Student: The target is a diguanylate cyclase domain-containing protein from Priestia.

Target sequence: MLLDRESPELLAILFLDLERFKSINDTHGHHHGDVLLRRVAERLRKCIPSSDFISRHGGDEFILVLHSLKTVEEIEEMTEQIVKEMSLPFYIDGDKVLTSTSVGISLFSKECQQHIIP

Starting nanobody: QVQLQQSGGGLVQAGGSLRLSCAASGRTDSLRAMGWFRQAPGKEREFVGGIMLEIDLTTYADSVRGRFTISRDDAKATVYLQMNSLKPEDTAVYYCATLSENGLFPDPDDYDIWGQGTQVTVSS

Tutor: All structures and binding outcomes here are computer predictions, not measurements.

Student: The first round is p.Glu54Arg, numbering sequentially along each chain. In the binder's CDR2, Glu54 touches and hydrogen-bonds to target His67. What is the expected outcome?

Tutor: Likely improved over the start, so it is carried forward. Arg54 rests against target Leu3 and forms a backbone hydrogen bond with Glu6. The pose shifts and the binder also engages target Met1 and Leu2, so the gain may reflect this broader hold on the N-terminus.

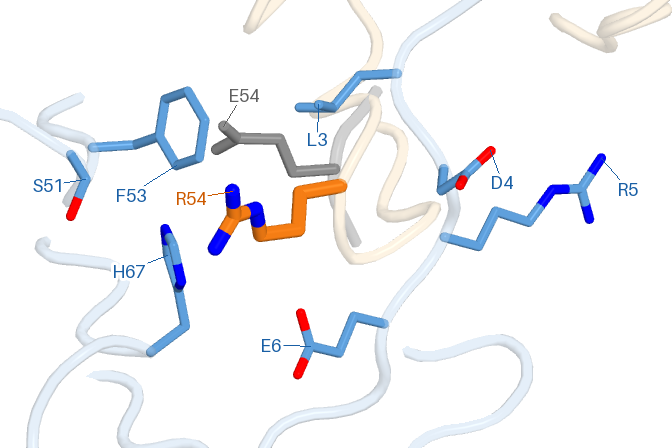
The p.Glu54Arg site, with the old side chain gray, the new one orange, and target residues including Leu3, Glu6 and His67 blue. Throughout, dashed lines are the polar contacts of just the one model drawn; some don't hold up in repeat predictions, and the text doesn't count them.

Student: In CDR3, Pro106 lies against target Arg56. Does p.Pro106Asn weaken binding?

Tutor: No, predicted binding is far stronger, and the replacement stays. Asn106 contacts target Ser55 and hydrogen-bonds to the backbone of Arg56. It probably satisfies a polar group on that strand, which proline's ring cannot do.

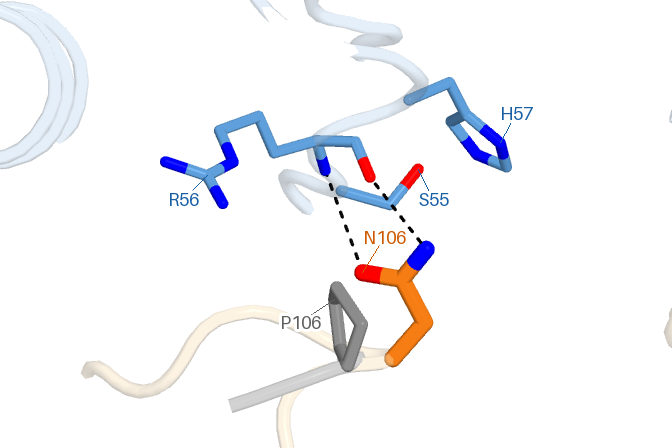
The p.Pro106Asn replacement beside target Ser55, Arg56 and His57.

Student: Asp56 in CDR2 forms a salt bridge with target Arg5. Is p.Asp56Glu stronger than the best design so far?

Tutor: No, it is predicted to be weaker, so Asp56 remains. Glutamate keeps the bridge, while binder Asp74 loses its packing against target Leu2. The extra length may nudge its neighbours, but the contacts give no clear explanation.

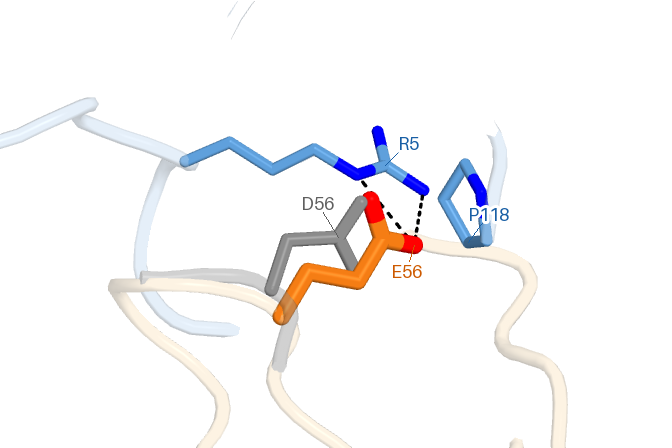
The p.Asp56Glu replacement with target Arg5 and Pro118.

Student: Gly103 in CDR3 only grazes target Arg45 and Ile54. Tell me whether p.Gly103Ile improves affinity.

Tutor: Yes, predicted affinity improves, and Ile103 joins the best design so far. It lies against Ala41, Glu42 and Arg45 on a target helix, probably covering surface that glycine leaves bare. Even charged residues offer carbon stems for packing.

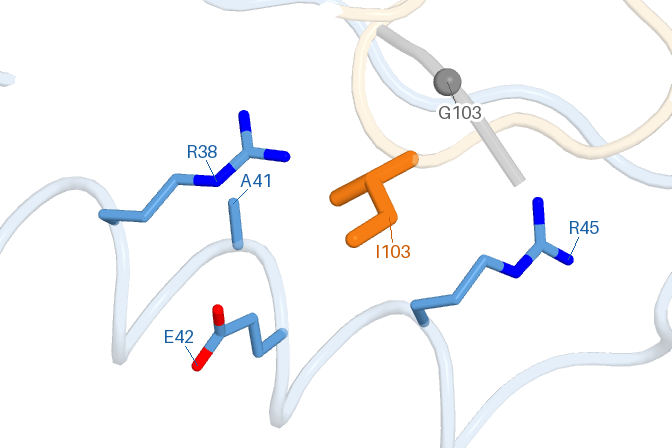
The p.Gly103Ile replacement with target Ala41, Glu42 and Arg45.

Student: Binder Asn106 contacts target Ser55 and bonds to the Arg56 backbone. Is p.Asn106Met bad news?

Tutor: Yes, modelled binding suffers greatly. Methionine touches target His57 instead, and losing the hydrogen bond is the likely cost. Asn106 stays.

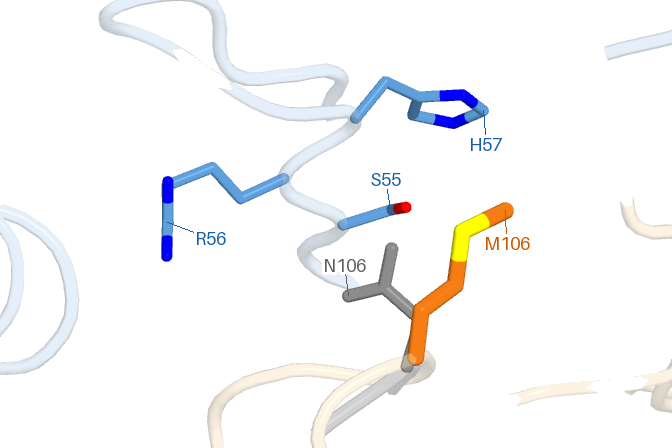
The p.Asn106Met replacement near target Ser55, Arg56 and His57.

Student: Binder Arg54 now touches target Leu3 and Glu6, bonds to the Asp4 and Glu6 backbones, and forms a salt bridge with Glu6. What is expected of p.Arg54Phe?

Tutor: Likely impaired binding, so it is set aside. The ring contacts target Leu3, Glu6 and His67, and the backbone bond to Glu6 survives. Packing apparently cannot make up for arginine's salt bridge and its bond to Asp4.

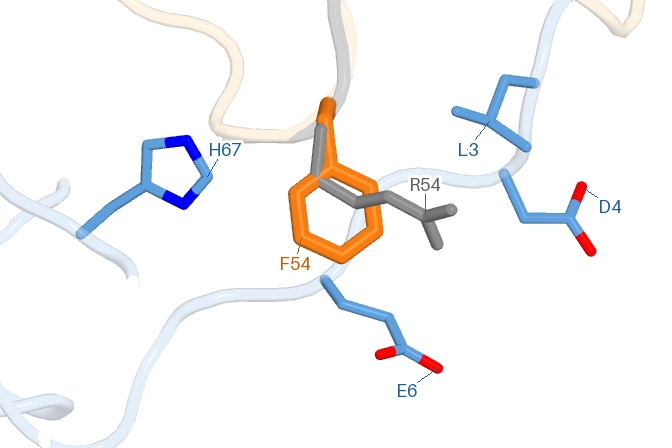
The p.Arg54Phe replacement among target Leu3, Asp4, Glu6 and His67.

Student: Met52 in CDR2 sits against target Phe53 and Val65. Does p.Met52Trp make a weaker binder?

Tutor: Yes, far weaker in the prediction, so Met52 stays. Tryptophan touches target Ser51 and Phe53 and hydrogen-bonds to His67, but leaves Val65. Binder Arg54 also loses its bond to target Asp4. The rigid ring may be too bulky where flexible methionine fits.

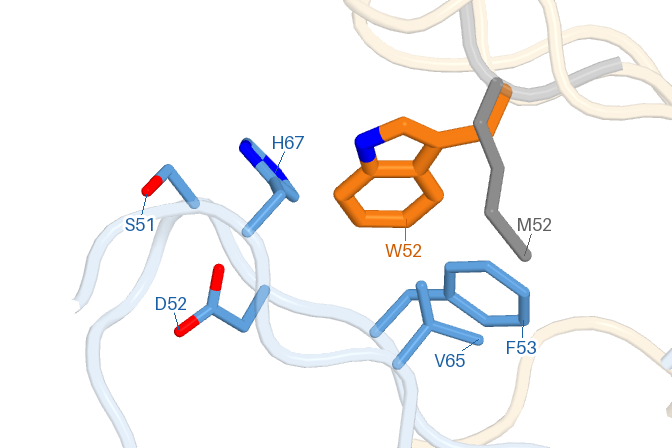
The p.Met52Trp replacement with target Ser51, Phe53, Val65 and His67.

Student: With p.Arg54Glu, the starting residue replaces the arginine that holds target Leu3, Asp4 and Glu6. Is that variant stronger?

Tutor: No, it is computed to be weaker, and Arg54 is retained. Glutamate returns to target His67, and the binder loses hydrogen bonds to the target's Met1 and Leu3 backbones. A negative charge probably suits the neighbourhood of target Asp4 and Glu6 poorly.

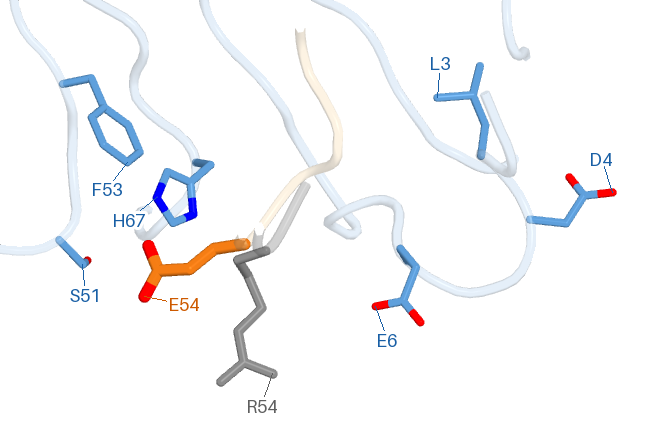
The p.Arg54Glu replacement with target Leu3, Asp4, Glu6 and His67.

Student: Thr28 in CDR1 hydrogen-bonds to the backbone of target Met1. Does p.Thr28Ser improve affinity?

Tutor: No, predicted affinity is about steady, so Thr28 stays. Serine makes the same bond, suggesting that threonine's extra methyl group matters little.

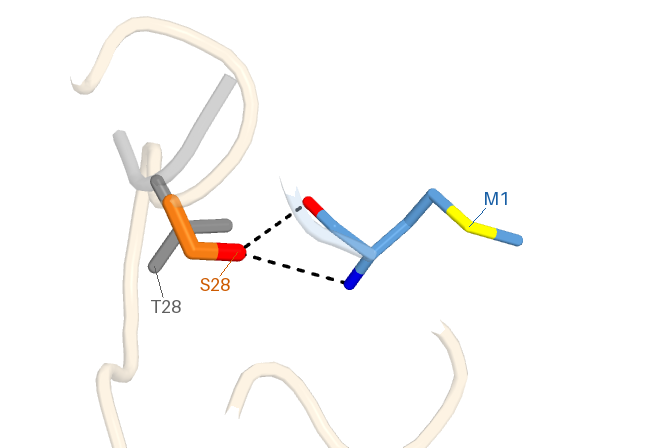
The p.Thr28Ser replacement beside target Met1.

Student: Phe105 in CDR3 touches target Phe53 and pairs backbone to backbone with Ile54. Is p.Phe105Val bad news?

Tutor: Yes, expected binding suffers, and Phe105 is kept. Valine preserves both contacts and adds target Ser55, but binder Ala33 and Leu53 lose their packing on target Phe53 and Leu2, respectively. The larger ring may help seat the other loops.

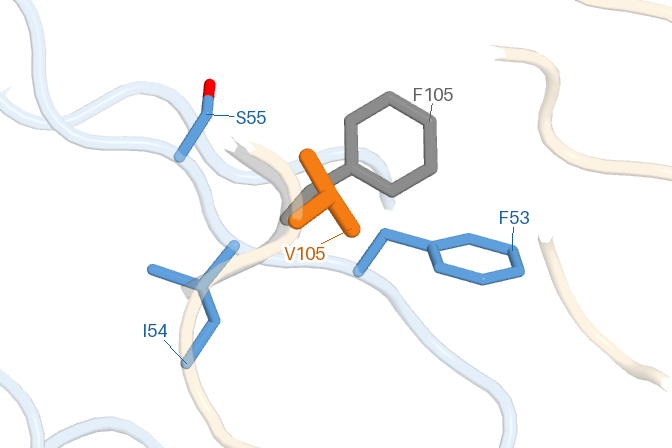
The p.Phe105Val replacement along target Phe53, Ile54 and Ser55.

Student: Back to binder Asn106, with its contact to target Ser55 and bond to the Arg56 backbone. What is the expected result of p.Asn106Leu?

Tutor: Likely greatly impaired, so it is dropped. No reliable bound arrangement emerges, which leaves no contacts to interpret. Leucine is close to asparagine in size, so the missing polar group is a plausible cause.

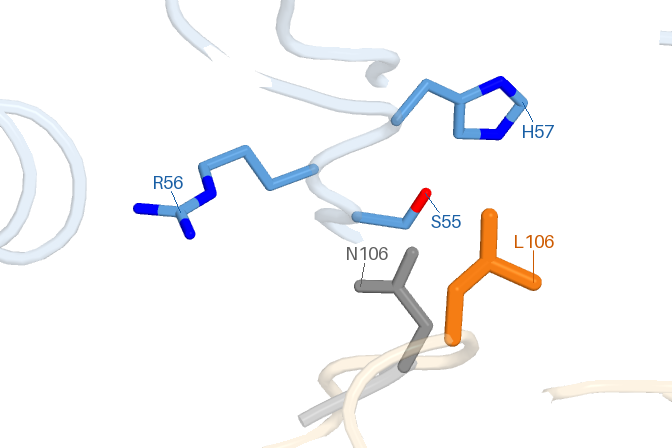
The p.Asn106Leu replacement with target Ser55, Arg56 and His57.

Student: Binder Asp56 lies against target Arg5 and pairs with its charge. Does p.Asp56Leu weaken binding?

Tutor: Yes, predicted binding is much weaker, so Asp56 stays. Leucine finds no stable partner, and the binder loses contacts with target Met1 and Leu2. The salt bridge probably helps pin down the target's N-terminus.

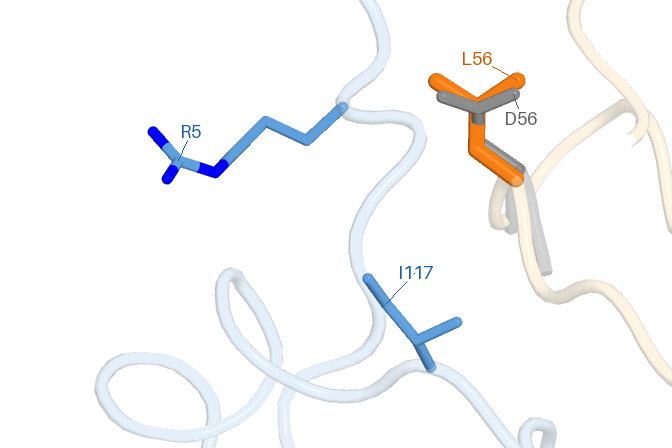
The p.Asp56Leu replacement with target Arg5 and Ile117.

Student: Leu104 in CDR3 nestles among target Ala41, Ile54, Ser55, Arg56 and Phe62. Is p.Leu104Gln a stronger binder?

Tutor: No, it is modelled as far weaker, and Leu104 remains. Glutamine hydrogen-bonds to target Arg56 but packs only against Ala41. One polar bond seems poor compensation for leaving a largely hydrophobic pocket unfilled.

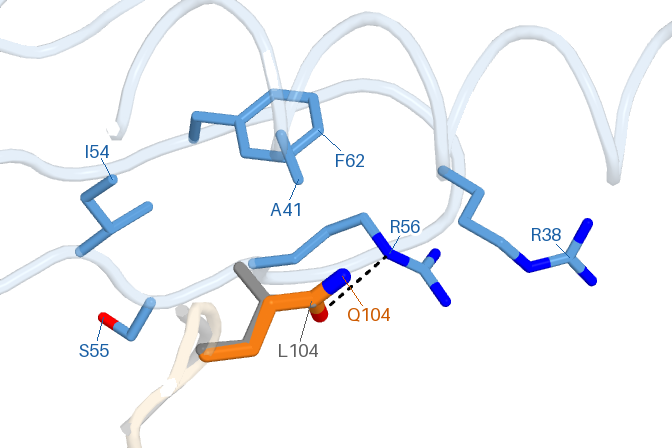
The p.Leu104Gln replacement among target Ala41, Ile54, Arg56 and Phe62.

Student: Does p.Asn106Glu improve affinity, given that the binder's asparagine touches target Ser55 and bonds to the Arg56 backbone?

Tutor: No, predicted affinity drops, so Asn106 stays. Glutamate keeps those contacts and adds hydrogen bonds to target Ser55 and His57, but binder Arg54 lets go of target Leu3 and Asp4. Its length or charge may cost more than the new bonds return.

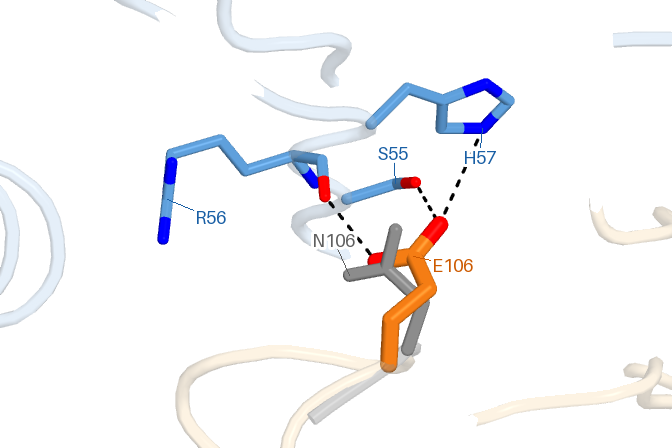
The p.Asn106Glu replacement beside target Ser55, Arg56 and His57.

Student: Leu53 in CDR2 leans on target Leu2. Is p.Leu53Ala bad news?

Tutor: Yes, computed binding suffers, and Leu53 is kept. Alanine only brushes target Leu3 and Arg5, and hydrogen bonds from binder Asp29 and Arg54 to target Met1 and Asp4 disappear. Leucine's bulk probably steadies this stretch.

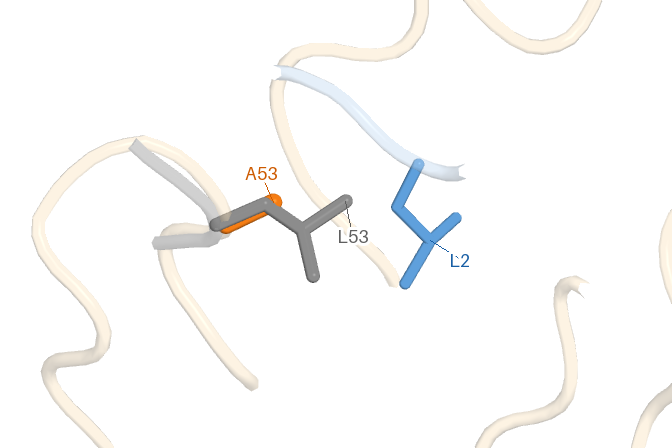
The p.Leu53Ala replacement with target Leu2.

Student: Which design is best overall?

Tutor: It is p.Glu54Arg/p.Gly103Ile/p.Pro106Asn, predicted to bind far better than the start, with a confidently modelled interface.

Final sequence: QVQLQQSGGGLVQAGGSLRLSCAASGRTDSLRAMGWFRQAPGKEREFVGGIMLRIDLTTYADSVRGRFTISRDDAKATVYLQMNSLKPEDTAVYYCATLSENILFNDPDDYDIWGQGTQVTVSS

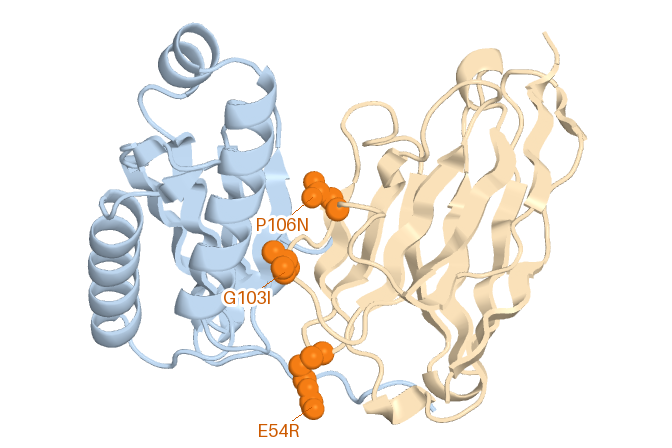
The whole final complex, with the target pale blue, the binder pale orange, and side chains that differ from the start as orange spheres.

Student: What does this target want from a binder?

Tutor: The predictions favor a hold on two regions. At the target's N-terminus, they favor binder Arg54 facing target Asp4 and Glu6, the short acidic Asp56 facing target Arg5, and Leu53 against target Leu2. Either threonine or serine serves at binder position 28.

On the target's strands and neighbouring helix, they favor hydrophobic binder residues of suitable shape: flexible Met52, branched Ile103, pocket-filling Leu104 and aromatic Phe105. Beside these, a small neutral amide at 106 bonds to the backbone of target Arg56.

They disfavor nonpolar or acidic residues at binder position 106, glutamine at 104, tryptophan at 52, smaller side chains at 53 and 105, and losing the favored charge at 54 or 56. Even keeping a contact is no guarantee, as the longer glutamate at 56 shows.